# Mutations in a minibinder against a CobE/GbiG domain

The target was a CobE/GbiG C-terminal domain-containing protein, and the starting design was a 68-residue helical minibinder. All structures and binding effects were computed, and none was measured experimentally.

Target sequence: MVGHEGMISSPQISIGFGCSSRANCDDIIQLIQACTSEMRGDGIVATLDRRAAMGALVAETLGLRLVVFPASTLAKVPGTSTHSPLALTMTDTGNVAEASALASLGPGARLVVRRRTGRFCTCAVAALPQAEDQ

Starting design: GPGKSVAEQVEDLIEKVQKDADAAVPAFKAFLERNGFPANMSRSKLKKEMLAFTDDMKDSPAALEKDN

Co-folded model of the target and the binder:
Amino acid sequence: MVGHEGMISSPQISIGFGCSSRANCDDIIQLIQACTSEMRGDGIVATLDRRAAMGALVAETLGLRLVVFPASTLAKVPGTSTHSPLALTMTDTGNVAEASALASLGPGARLVVRRRTGRFCTCAVAALPQAEDQ
Amino acid sequence: GPGKSVAEQVEDLIEKVQKDADAAVPAFKAFLERNGFPANMSRSKLKKEMLAFTDDMKDSPAALEKDN
């Protein structure tokens, strides 16, 4: 492909996840697969730094890179959704899945799958818009 | 052992809701009362708030842990 002007093979995506201490890797993988079942292309896995050990296992299983973020960084990410005012009151990072997905891709990222919940875990997917000459 | 931390209480709620959301409502009300939050509301409203709360908290209950 001559350069990448005007043609993109697939968008880069980020798979953000959160989990409770009760989650296991298989539950998280099942949820991620459900969230990405209609997607193709390269991706990264993103999550909270306190979940780095689980994140590494998930990323290895999927054959993807891992990026982690401290809670303070995730608290500043705009455009995430929170459904419980109580949860927002108790924690600044009430949506690790959405915030980490967006943060890992940087400016211009958009949620393409809003947070979904699994057994003890959450998943969201962000993507960058396709690059174009204009 | 010692009394459960708020984070442990939230983890227990998440597990109870996963098993049977209707059966978890009294535990959620007790959690609100124990932790000083308004709890005087109908069962229907308690269930709605519990489901929203536990769905959000599945994401990152570790964020409730204090640094010091």
């Amino acid at each position: 492909m001559v350069g990448h002007e005007g043609m993109i093979s697939s968008p880069q995506i980020s798979i953000g996840f959160g989990c409770s201490s009760r989650a296991n890797c298989d539950d998280i993988i099942q949820l991620i697969q459900a969230c990405t079942s209609e997607m193709r292309g390269d991706g990264i896995v993103a999550t909270l730094d306190r979940r780095a050990a689980m994140g590494a296992l998930v990323a290895e299983t999927l054959g993807l890179r891992l990026v982690v973020f401290p809670a303070s960084t995730l608290a500043k990410v705009p455009g995430t959704s929170t459904h419980s005012p109580l949860a927002l009151t108790m924690t600044d990072t009430g949506n690790v899945a959405e915030a980490s997905a967006l943060a890992s891709l940087g400016p211009g990222a958009r949620l393409v799958v809003r947070r979904r919940t699994g057994r003890f875990c959450t998943c969201a997917v962000a993507a960058l818009p396709q690059a174009e000459d204009q | 052992g010692p009394g459960k931390s708020v984070a442990e209480q939230v983890e227990d709620l998440i597990e109870k809701v996963q098993k049977d959301a209707d059966a978890a409502v009294p535990a959620f009300k007790a959690f609100l009362e124990r932790n000083g939050f308004p709890a005087n509301m109908s069962r229907s409203k308690l269930k709605k708030e519990m489901l929203a709360f536990t769905d959000d908290m599945k994401d990152s209950p570790a964020a409730l842990e204090k640094d010091n």

In the starting model, binder helix 1 lay against the target loops carrying S20 to R22 and R119 to F120. Helix 2 and the loop after it rested on target L86 and M90. Helix 3 ran from target S84, past T91 and V96, toward R50. Each variant was compared with the reference, meaning the best design so far, initially the starting design.

## 1. D59Y

D59Y, in binder helix 3, was predicted to weaken binding greatly. The aspartate had hydrogen-bonded to target T122 and to the backbone of V96 and A97, a setting suited to a compact carboxylate. With tyrosine, the binder could not be placed reliably, perhaps because the bulky, neutral ring neither fitted nor replaced those bonds.

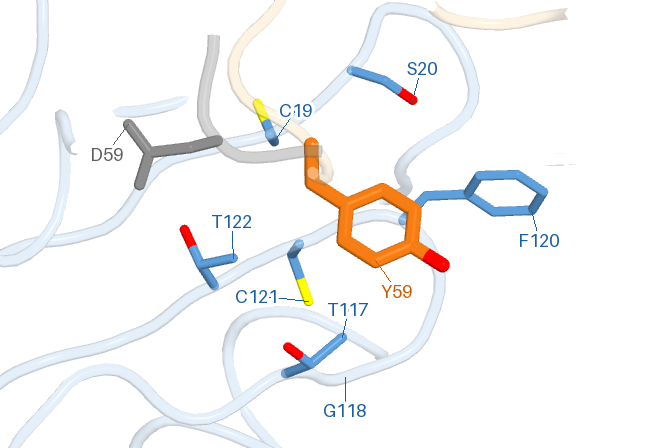
D59Y near target C19, S20, F120 and T122, with the old side chain in gray, the new one in orange and target residues in blue. Dashes in these pictures mark polar contacts in a single prediction; only those that persist from model to model count as bonds in the text.

## 2. E11K

A large predicted loss of binding followed the charge reversal E11K in helix 1. The glutamate had hydrogen-bonded to target S20 and S21, whereas the variant gave no dependable bound arrangement. A lysine side chain cannot accept hydrogen bonds, and nearby target R22 may also have repelled it.

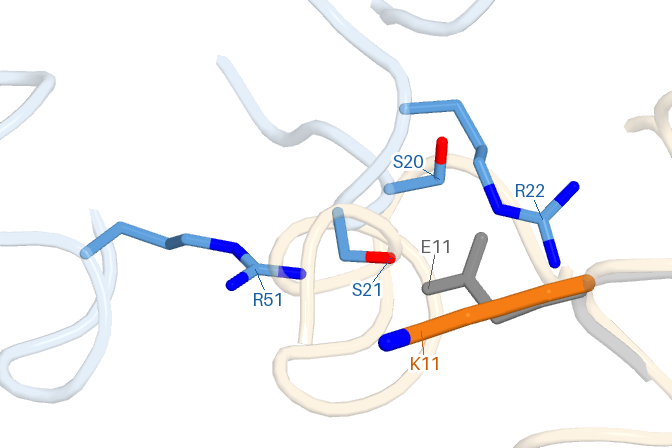
E11K laid onto the reference pose, with target S20, S21, R22 and R51.

## 3. D12R

D12R, a charge reversal at the next position, left predicted binding about the same. The salt bridge to target R22 disappeared, and the arginine found no lasting partner. That bridge seemed dispensable, possibly because binder E15 also paired with R22. The reference kept D12.

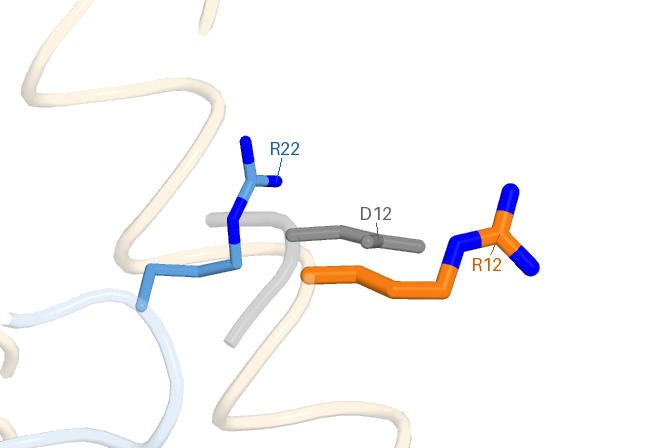
D12R beside target R22.

## 4. F31Y

Adding a hydroxyl with F31Y in helix 2 made little difference to predicted binding. Phenylalanine had rested against target M90, which tyrosine only grazed. Some packing was lost elsewhere too, but new polar contacts, including a salt bridge from binder E15 to target R119, may have compensated. The mutation was not kept.

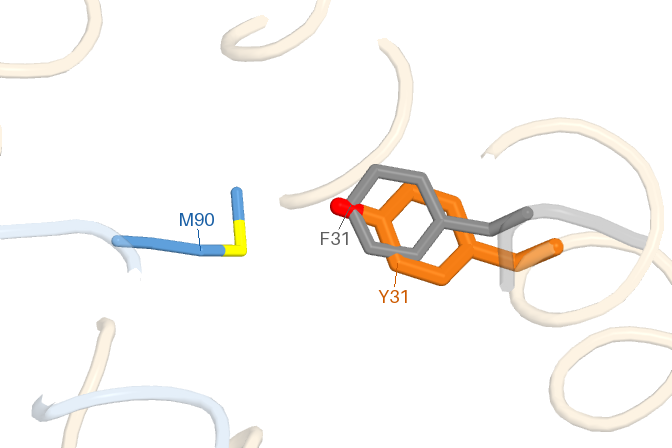
F31Y beside target M90.

## 5. I14A

I14A, in helix 1, was predicted to weaken binding. Isoleucine had leaned on the ring of target F120, while alanine made no consistent target contact. Losing this hydrophobic cover was a likely cause, although contacts also shifted in helix 3, where D56 lost its salt bridge to target R115.

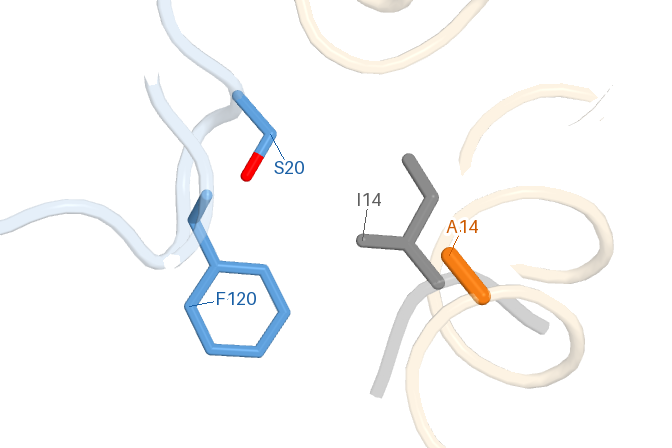
I14A with target S20 and F120.

## 6. D59W

With D59W, predicted binding weakened sharply. No trustworthy complex emerged to replace the one in which aspartate bonded to target V96, A97 and T122. As with tyrosine, a large ring was probably a poor substitute for a small hydrogen-bond acceptor.

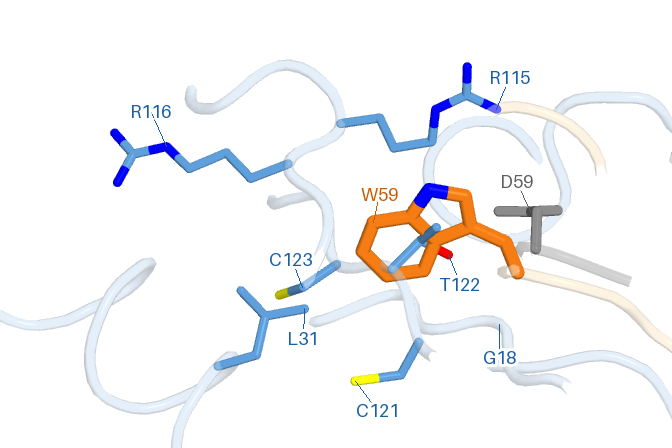
D59W laid onto the reference pose, with target G18, L31, R115 and T122.

## 7. F37M

F37M, in the loop after helix 2, was essentially neutral for predicted binding. Methionine lay against target L86 and M90 just as phenylalanine had, suggesting that this contact called for a hydrophobic side chain but not necessarily a ring. F37 stayed in the reference.

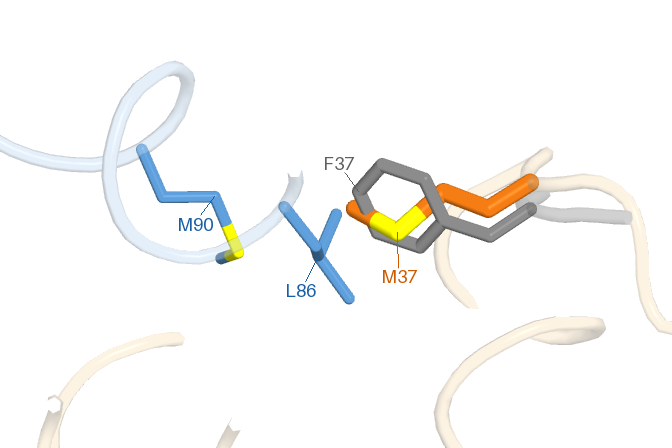
F37M with target L86 and M90.

## 8. D59T

The mutation D59T was predicted to weaken binding, though less severely than the aromatic replacements. Threonine fitted against target G18, V96 and T122, but the hydrogen bonds to C19, V96, A97 and T122 were gone. Small size alone therefore seemed insufficient without the carboxylate.

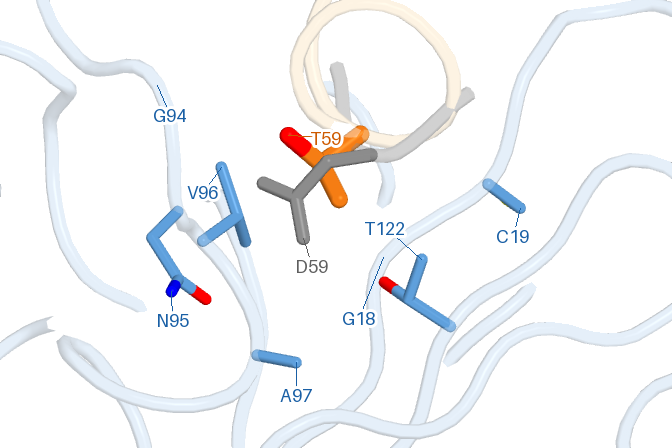
D59T among target G18, C19, V96, A97 and T122.

## 9. A63I

A63I, in helix 3, was predicted to strengthen binding greatly, and this variant became the reference. Alanine had only brushed target T91 and T93. Isoleucine reached L48 and A71 and settled against T91, probably filling a largely hydrophobic space that a methyl group had left open. This apparently outweighed the lost contact between binder F28 and target L86.

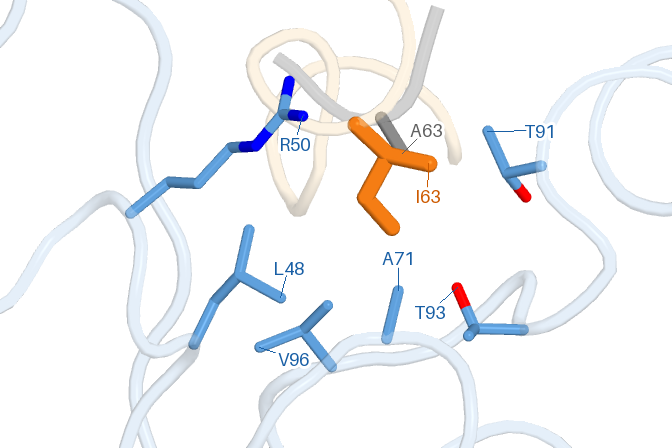
A63I among target L48, A71, T91 and T93.

## 10. D59L

On the A63I background, D59L caused a steep drop in predicted binding. The hydrogen-bonded arrangement at target V96, A97 and T122 gave way to an uncertain placement of the binder. Leucine branches like aspartate but is nonpolar, which again pointed to the carboxylate as the important feature.

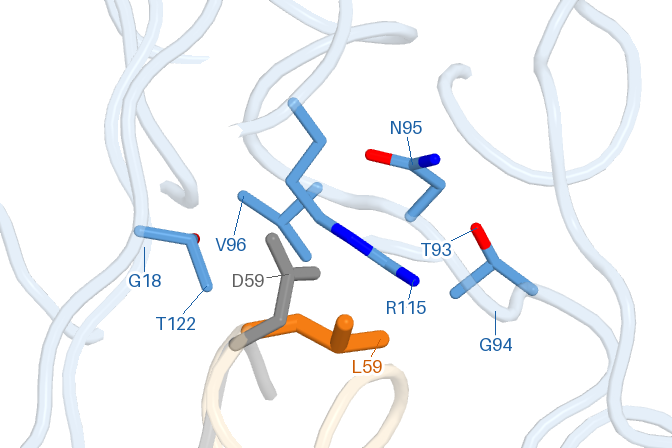
D59L among target G18, N95, V96 and T122.

## 11. A52S

Predicted binding hardly moved with A52S in helix 3. Alanine had sat against target H83 and S84, and serine hydrogen-bonded to their backbone instead. The new bonds may only have repaid the cost of taking the hydroxyl out of water. A52 was retained.

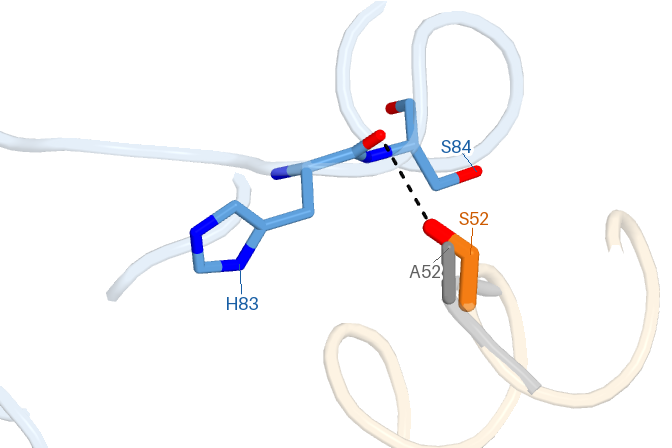
A52S with target H83 and S84.

## 12. F31Y

F31Y, now made alongside A63I, was predicted to weaken binding. Close contact with target M90 again dwindled to a glancing one, but this time no new contacts appeared elsewhere. That lack of compensation may explain why a previously neutral mutation carried a cost here.

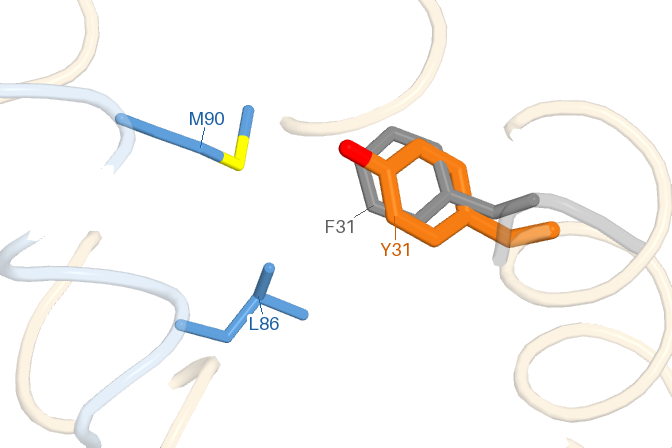
F31Y with target L86 and M90.

## 13. F53W

Enlarging a helix 3 ring with F53W had no clear effect on predicted binding. Tryptophan kept the contacts with target L86 and A87 but lost M90, while binder D55 gained contact with target T117. The changes may have roughly balanced, and the reference kept F53.

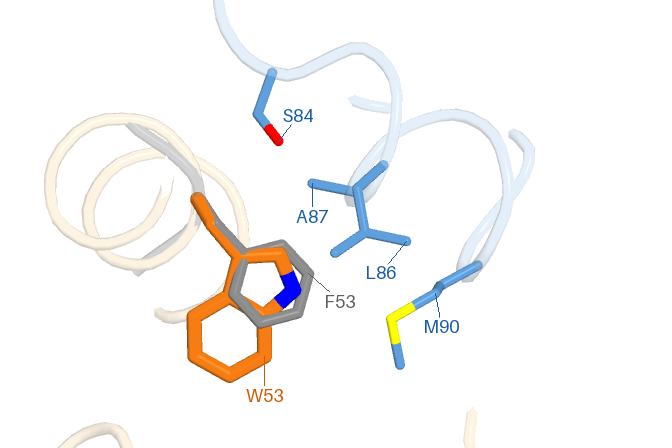
F53W with target S84, L86, A87 and M90.

## 14. F53I

F53I, at the same position, was predicted to weaken binding greatly. Of target L86, A87 and M90, isoleucine reached only L86. Binder A52 also lost contact with target H83 and S84, and binder D56 lost its bond to the H83 backbone. Despite new hydrogen bonds elsewhere, the shorter, branched side chain seemed unable to seat this region as either aromatic ring had.

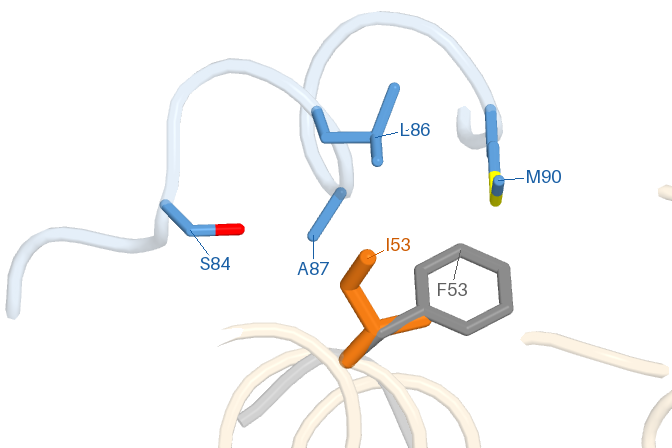
F53I with target S84, L86, A87 and M90.

## 15. P61V

A large predicted strengthening of binding came with P61V in helix 3, which joined A63I in the reference. Valine touched target S20 just as proline had, so that contact did not explain the gain. However, neighbouring binder S60 now met target T91 and hydrogen-bonded to the T93 backbone, and binder Q18 bonded to the backbone of target F120. Proline lacks an amide hydrogen and can distort a helix, so its removal may have let this segment sit better.

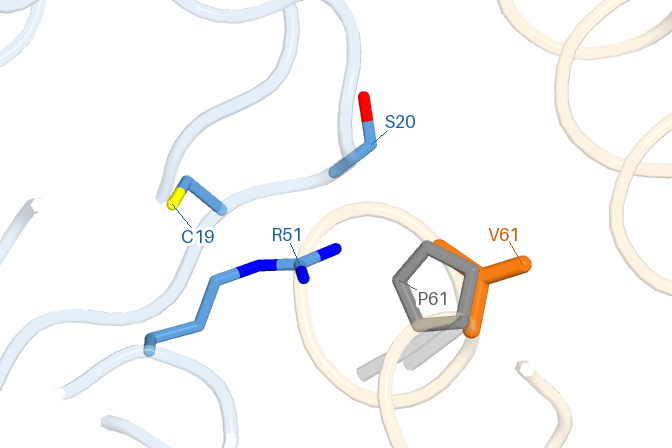
P61V with target C19, S20 and R51.

## 16. D67L

D67L, in the binder's C-terminal loop, left predicted binding roughly unchanged and was not carried forward. The salt bridge to target R50 became a packing contact with the same residue. Arginine offers both a charged tip and a hydrocarbon stem, which may explain why either partner served.

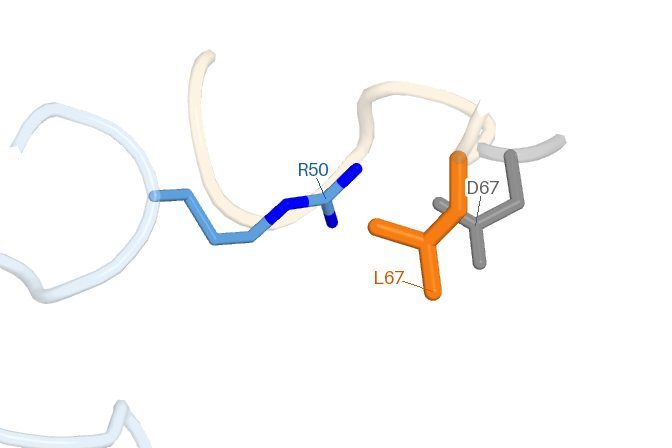
D67L beside target R50.

## The final design

The best design carried A63I and P61V. It had a confidently modelled interface and was predicted to bind far more strongly than the starting design.

Final sequence: GPGKSVAEQVEDLIEKVQKDADAAVPAFKAFLERNGFPANMSRSKLKKEMLAFTDDMKDSVAILEKDN

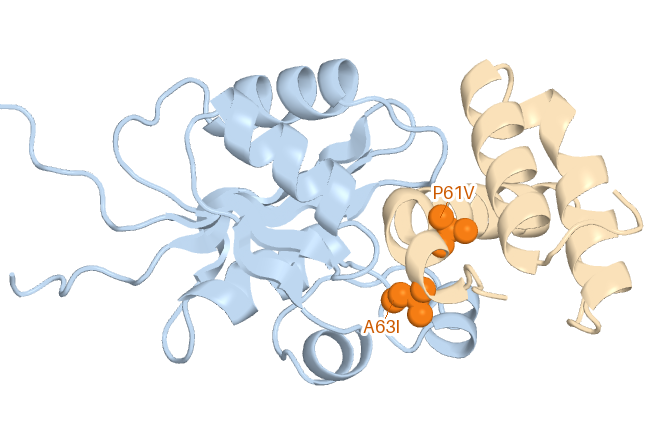
The whole final complex, with the target in pale blue, the binder in pale orange and the side chains of binder V61 and I63 as orange spheres.

## What this target wants from a binder

The predictions favored a helix 3 that combined a polar anchor with hydrophobic packing. Binder position 59 was best as aspartate, bonded to target T122 and the V96 and A97 backbone. Position 63 favored isoleucine over alanine for reaching target L48 and A71, position 61 favored valine over proline, and position 53 favored an aromatic ring over target L86 and A87. Elsewhere, the models preferred glutamate at 11 for target S20 and S21, a substantial hydrophobic side chain at 14 for F120, and phenylalanine at 31 for M90.

The changes to avoid, by these predictions, were aromatic or other uncharged replacements for D59, lysine at 11, alanine at 14 and isoleucine at 53. Tyrosine at 31 was neutral at best. Binder positions 12, 37, 52 and 67 each tolerated the one substitution tried, so gaining a hydrogen bond or losing a salt bridge did not by itself imply a change in predicted binding.